Q: How does a helical binder hold on to a site where methionines and a tyrosine lie among charged side chains, so that greasy surface must be covered without stranding polar groups? The target is a membrane protein from Mycobacterium haemophilum, and the binder is an 80-residue minibinder.

The target sequence is: MNWTTVAGSLATCVMTIAATPAAPLPSAHAKNGDTHVTGEGLEQTLDCNDSTLMVDGTANIVTAKGTCWAVTLMGSSNTVIADTVINDITVYGWDQTVFFHNGEPFIKDRGRELGMVNRLQRVPG

The starting design is: QKKEKRKAGFGAAGNAKTNRRGRFLEFRKAFRALDKEAEKLIKAIKSASSKQRKILKKKIIKIFKKMYKVFDEFMAAEAA

The two are predicted to dock like this:
Amino acid sequence: MNWTTVAGSLATCVMTIAATPAAPLPSAHAKNGDTHVTGEGLEQTLDCNDSTLMVDGTANIVTAKGTCWAVTLMGSSNTVIADTVINDITVYGWDQTVFFHNGEPFIKDRGRELGMVNRLQRVPG
Amino acid sequence: QKKEKRKAGFGAAGNAKTNRRGRFLEFRKAFRALDKEAEKLIKAIKSASSKQRKILKKKIIKIFKKMYKVFDEFMAAEAA
Repeated sequence: MNWTTVAGSLATCVMTIAATPAAPLPSAHAKNGDTHVTGEGLEQTLDCNDSTLMVDGTANIVTAKGTCWAVTLMGSSNTVIADTVINDITVYGWDQTVFFHNGEPFIKDRGRELGMVNRLQRVPG
Repeated sequence: QKKEKRKAGFGAAGNAKTNRRGRFLEFRKAFRALDKEAEKLIKAIKSASSKQRKILKKKIIKIFKKMYKVFDEFMAAEAA
């Protein structure tokens, strides 16, 4: 069960990211603006195209191909599966899931101190 | 499946008279200000008593709802 793929942990020496831009400015750095999904129970596949993916609503499932500058989730029970996230993943609300394969984004879980459970993590594949 | 988010915003922001770039910048400013307000309260939770923590959590949730509303209103105006 072990994928010795270097893509995992060591190549991500994320210490450098955490030490430098601790607080990225989400809107100021997205070069292609925003990509928006708003709905209830939608399923979409889209190309992030270096934009900030913003998802609002309930129970939406978004597969984000390409590179997202950032991912922002609002509402509840939304799921994003992203290829690459560069700058940050920011989540408001609860029961949100972001799985991403590449990138070293800064994680801002605004619900954690409220006891809201969100699942924001890099995954293999 | 409550689809009220789109219909509610159709007449919100006069389409022809509004500078679209200006509206986007105003939305971003308002959204960021609410996030900063929430961050301040979230930081206060760490040193709050259990009673104060409950009060702060309710305030933060209200801020999240305002952020959702600001975003949805902007989206409704852009769709018009």

A: All structures and outcomes here are model predictions, so experiments might show something different. The binder lays two helices across the target's strands and loops. Its Phe27 and Phe31, on the first helix, and Phe64, Tyr68 and Phe71, on the second, cover a patch around target Met54, Met74 and Tyr92. Salt bridges join binder Arg28 to target Asp34, and binder Asp35 and Glu39 to target Arg110.

Q: In the first trial, is binding predicted to be tighter or looser after p.Glu39Gln?

A: Looser. Glu39, on the first helix, rests against target Arg110 and pairs with its positive charge. Glutamine has a similar size but is neutral, so the missing salt bridge is a plausible cause. The variant has no reliable modelled placement, which leaves its own contacts unknown.

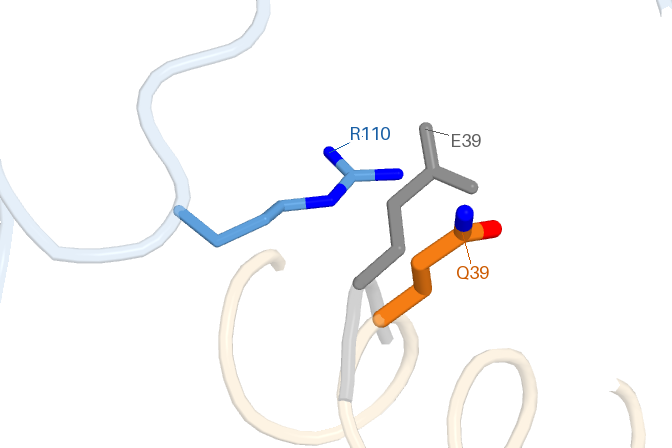
The p.Glu39Gln substitution is overlaid on the earlier pose, with the old side chain gray, the new one orange and target Arg110 blue. Here and below, any dashes link polar atoms that lie close in one sampled model; the text counts only contacts that most of the models share.

Q: How does p.Phe71Gln compare with the best design so far in predicted affinity?

A: It falls short. Phe71, on the second helix, lies against target His36, Met54, Asp56 and Met74. Where glutamine would sit is uncertain, but a flexible polar amide probably covers those methionines less well than a broad nonpolar ring.

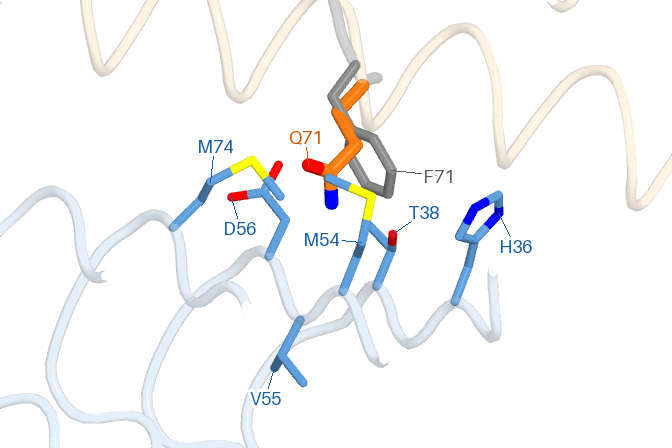
The p.Phe71Gln overlay is shown with target His36, Met54, Asp56 and Met74.

Q: True or false: p.Tyr68Leu is expected to cost the binder some of its binding.

A: True, predicted binding is lost. Tyr68, on the second helix, touches target Met74, Gly75 and Tyr92 and hydrogen-bonds to the backbone of Gly75 and Tyr92. Leucine remains hydrophobic but is shorter and has no hydroxyl. Either the ring or its hydrogen bonding could be what is missed, and the variant's geometry is too doubtful to separate them.

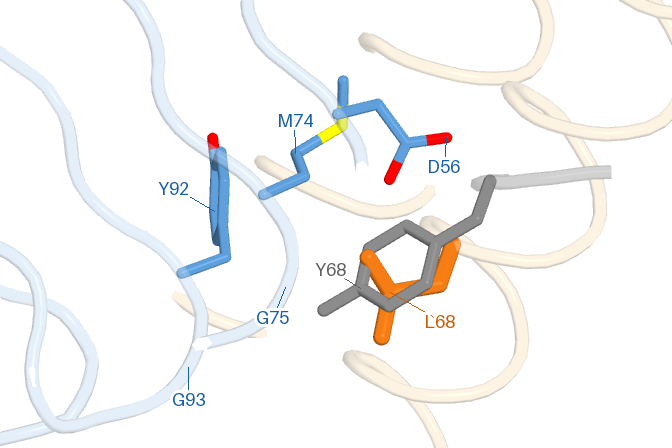
The p.Tyr68Leu substitution is shown near target Met74, Gly75, Tyr92 and Gly93.

Q: Is it correct to say that p.Asp72Ser outperforms the best design so far in modelled binding?

A: No, it underperforms. Asp72, on the second helix, sits close to target Asp56, so removing its negative charge might seem a way to relieve repulsion. The starting contacts do not explain the loss, and the serine variant offers no trustworthy structure to inspect.

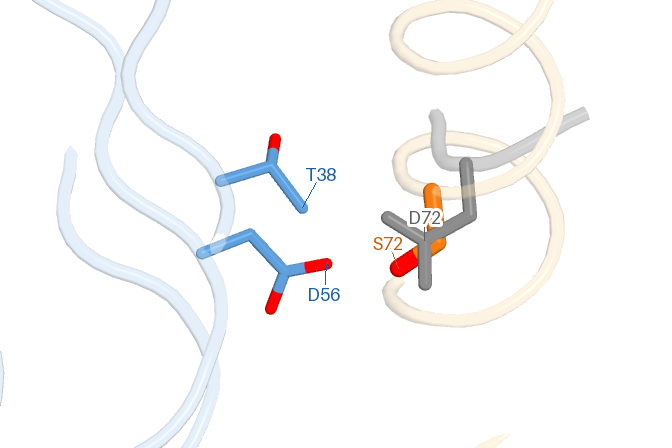
The p.Asp72Ser overlay is shown beside target Thr38 and Asp56.

Q: Does p.Phe27Val make the binder less effective at binding, as computed?

A: Yes, less effective. The Phe27 ring leans on target Met54 from the first helix. Valine may be too short to reach it, and its branching next to the backbone suits helices poorly. Both are inferences, since the variant cannot be placed with confidence.

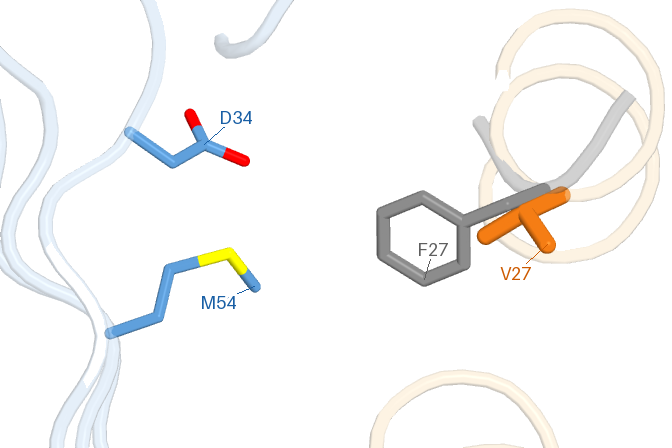
The p.Phe27Val overlay is shown with target Asp34 and Met54.

Q: Comment on whether p.Asp72Trp favours or disfavours predicted binding.

A: It disfavours it. Tryptophan also removes the like charge near target Asp56, this time with a large ring whose position is unresolved. As small serine loses too, bulk alone cannot account for both results.

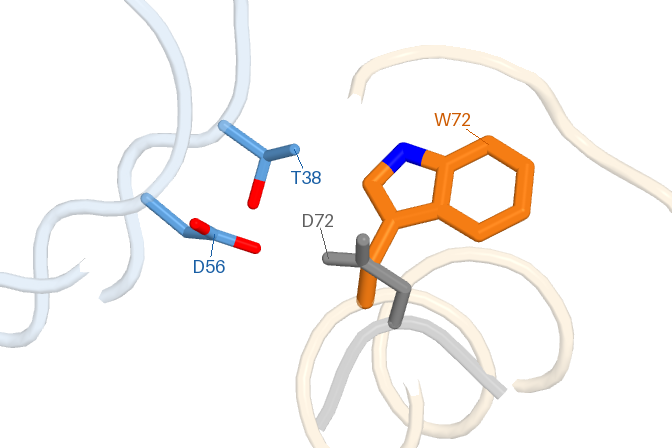
The p.Asp72Trp overlay is shown beside target Thr38 and Asp56.

Q: Tighter or looser in the predictions after p.Asp72Glu?

A: Neither, really, so the starting design remains the best design so far. Glutamate keeps the negative charge and adds a methylene group. Taken with serine and tryptophan, this suggests that an acid is useful here despite nearby target Asp56. The contacts do not say why, and this variant also lacks a dependable pose.

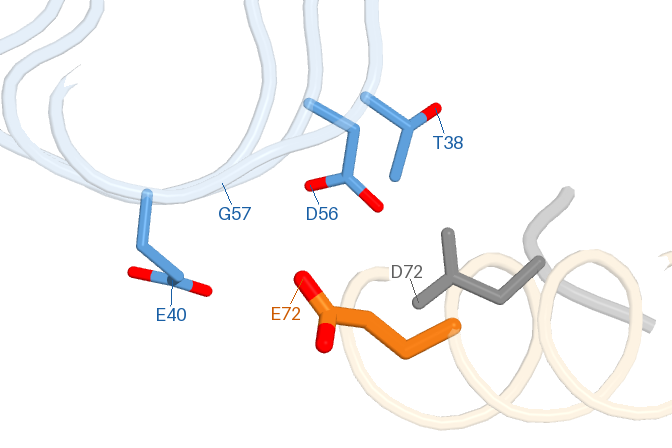
The p.Asp72Glu overlay is shown with target Thr38, Glu40, Asp56 and Gly57.

Q: Where does p.Phe64Tyr stand against the best design so far in computed affinity?

A: Below it. Phe64, on the second helix, nestles among target Tyr92, Arg110, Leu114 and Met116. Tyrosine adds only a hydroxyl, which may crowd these neighbours or be buried without a hydrogen-bond partner. Its own contacts are unsettled.

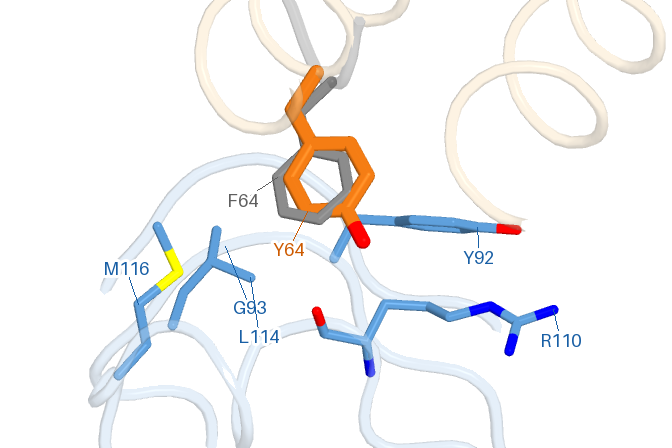
The p.Phe64Tyr overlay is shown among target Tyr92, Arg110, Leu114 and Met116.

Q: True or false: p.Phe64Arg would give up some modelled binding.

A: True, it does. Arginine puts a positive charge where the ring meets target Arg110 and the nonpolar Leu114 and Met116. No firm arrangement emerges for it, but both substitutions at position 64 fit a preference for a wholly nonpolar side chain.

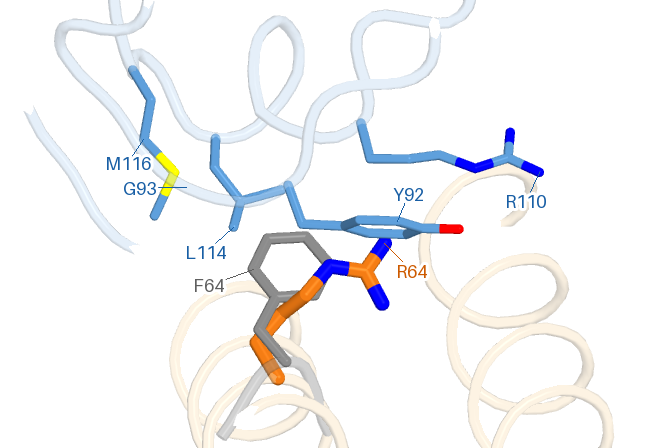
The p.Phe64Arg overlay is shown among target Tyr92, Arg110, Leu114 and Met116.

Q: Is it correct that p.Phe71Trp beats the best design so far in predicted binding?

A: No, it does worse. Tryptophan stays aromatic, but its larger ring system may fit poorly against target His36, Met54, Asp56 and Met74, although its placement is unclear. Since glutamine also loses, this position seems to depend on both the shape and the nonpolar character of phenylalanine.

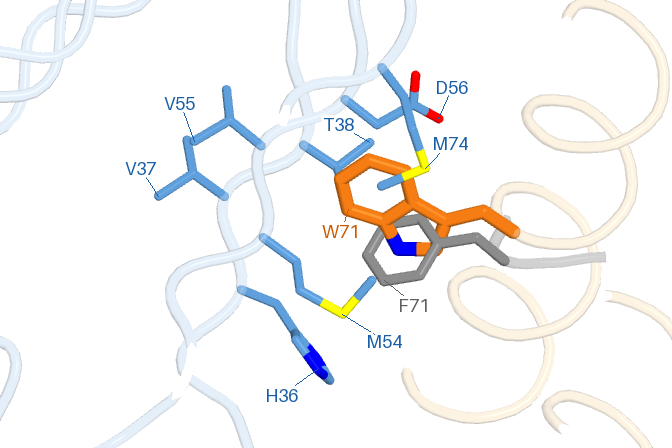
The p.Phe71Trp overlay is shown with target His36, Thr38, Met54, Asp56 and Met74.

Q: Is p.Phe31Asn expected to render the binder less effective?

A: Yes, predicted binding weakens. Phe31 reaches from the first helix onto target Met54, Met74 and Tyr92, in the middle of the hydrophobic patch. Small, polar asparagine would presumably leave much of that surface uncovered, though the modelled complex is too uncertain to show it.

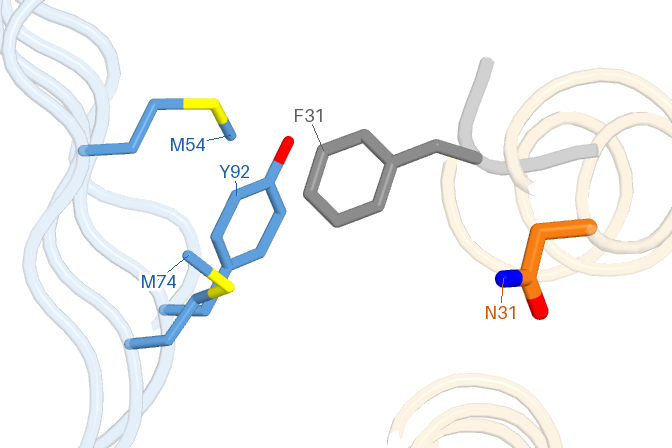
The p.Phe31Asn overlay is shown with target Met54, Met74 and Tyr92.

Q: Does p.Phe27Ile favour or disfavour computed binding?

A: It disfavours it, and the starting design still stands. Isoleucine is larger than valine but likewise branches next to the backbone, and it too yields no reliable pose. Hydrophobicity alone appears insufficient beside target Met54, where the reach or flat face of phenylalanine may matter.

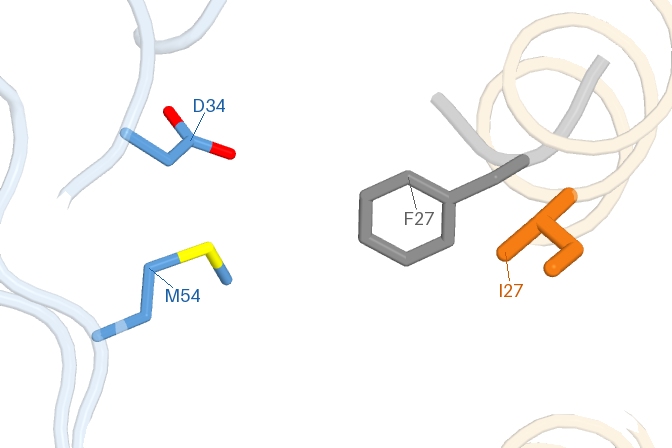
The p.Phe27Ile overlay is shown with target Asp34 and Met54.

Q: Tighter or looser predicted binding after p.Phe24Trp?

A: Far tighter, and this variant becomes the best design so far. Phe24, on the first helix, simply rests against target Asp34. Tryptophan keeps that contact, adds a hydrogen bond to Asp34 and also touches target His29. Its ring NH is a donor that phenylalanine lacks, which suits an acidic neighbour.

The binder also shifts. Its Arg28 now lies against target Met54 and its Phe31 reaches target Thr72, while its Phe64 leaves target Leu114 and its Tyr68 loses the hydrogen bond to the backbone of target Tyr92. The gain may therefore reflect the new seating as well as the new bond.

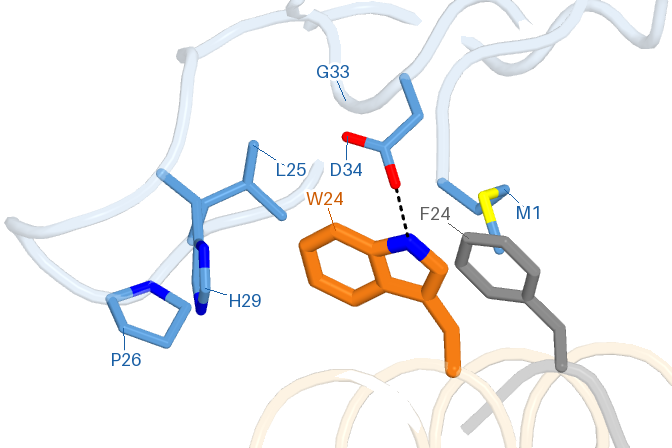
The p.Phe24Trp substitution is shown near target His29, Gly33 and Asp34.

Q: With Trp24 carried forward, how does p.Phe31Arg compare with the best design so far in modelled affinity?

A: It falls far short. Phe31 now covers target Met54, Thr72, Met74 and Tyr92. Arginine would bring a charge onto a largely nonpolar surface, with no acid among those residues to balance it. That is a likely cost, although the variant's contacts cannot be established.

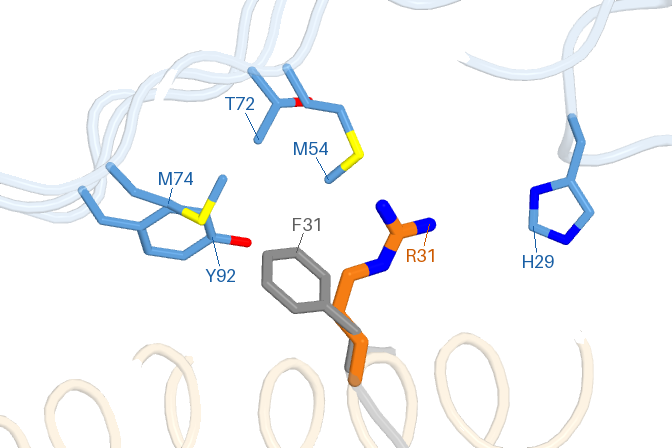
The p.Phe31Arg overlay is shown with target His29, Met54, Thr72, Met74 and Tyr92.

Q: True or false: p.Phe31Tyr would cost the Trp24 design some predicted binding.

A: True, and the loss is large. The ring survives, so the added hydroxyl appears hard to accommodate against target Met54, Thr72, Met74 and Tyr92, though no convincing pose confirms this. Asparagine, arginine and tyrosine differ widely in shape, yet all bring polarity to position 31 and all lose.

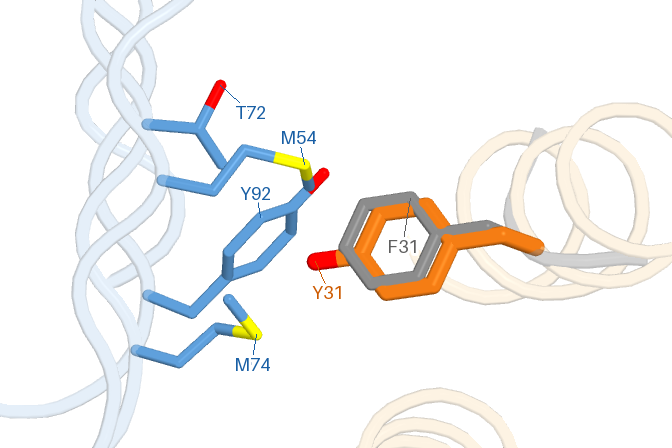
The p.Phe31Tyr overlay is shown with target Met54, Thr72, Met74 and Tyr92.

Q: Is it correct to say that p.Arg32Lys outperforms the best design so far in computed binding?

A: No, it is on par, and Arg32 stays. Neither side chain makes a lasting contact with the target from this first-helix position, and both are positive. The binder shifts in the model, but the swap seems to matter little to the interface.

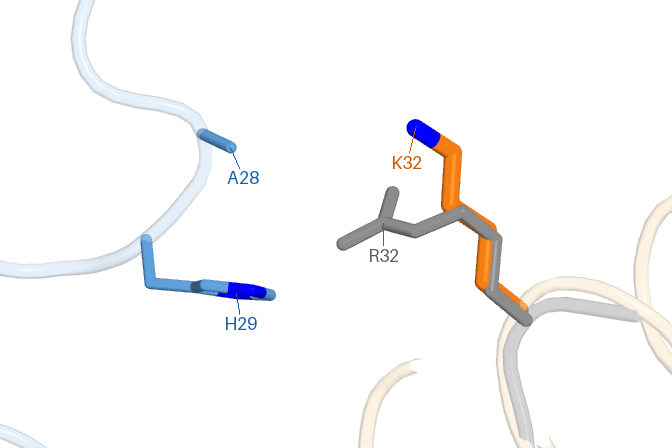
The p.Arg32Lys substitution is shown with target Ala28 and His29.

Q: Does p.Phe74Tyr leave the binder less effective in the predictions?

A: No, more effective, and it joins Trp24 in the best design so far. Both rings lie against target His36 from the second helix. A hydroxyl may suit the surroundings of that polar residue, but no new hydrogen bond appears, so the contacts leave the gain unexplained.

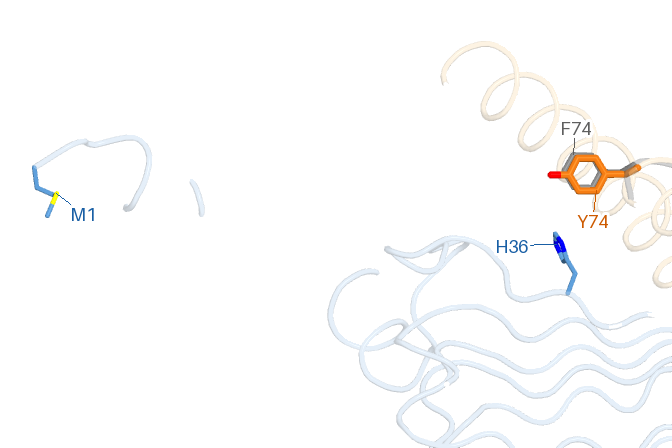
The p.Phe74Tyr substitution is shown with target Met1 and His36.

Q: Which design is best overall?

A: The one carrying p.Phe24Trp + p.Phe74Tyr. It is predicted to bind far better than the starting design, and its interface is modelled with confidence.

Its sequence is: QKKEKRKAGFGAAGNAKTNRRGRWLEFRKAFRALDKEAEKLIKAIKSASSKQRKILKKKIIKIFKKMYKVFDEYMAAEAA

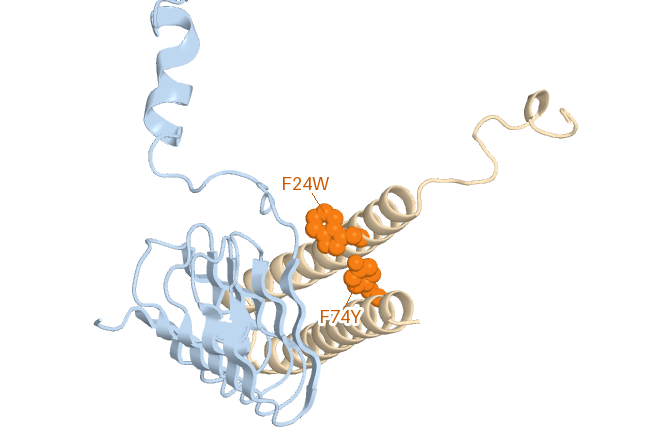
The whole final complex is shown with the target pale blue, the binder pale orange and the side chains of p.Phe24Trp + p.Phe74Tyr as orange spheres.

Q: What does this target want from a binder?

A: The predictions favour a nonpolar aromatic centre, with phenylalanine at binder positions 27, 31, 64 and 71 over target Met54, Met74 and Tyr92. Around it they favour rings bearing a polar group: Trp24 hydrogen-bonded to target Asp34, Tyr74 against target His36, and Tyr68 bonded to the target backbone, at Gly93 in the final design.

They also favour keeping binder Glu39 opposite target Arg110 and, for unclear reasons, an acid at position 72. The salt bridges from binder Arg28 and Asp35 persist, as does the packing of binder Ile60 and Ile61 around target Leu114 and Met116, but no trial tests them.

The predictions argue against polar or charged groups at binder positions 31 and 64, valine or isoleucine at 27, leucine at 68, and an amide or a larger ring at 71. Location decides what a hydroxyl is worth, since the same change from phenylalanine to tyrosine improves modelled binding at 74, weakens it at 64 and weakens it greatly at 31.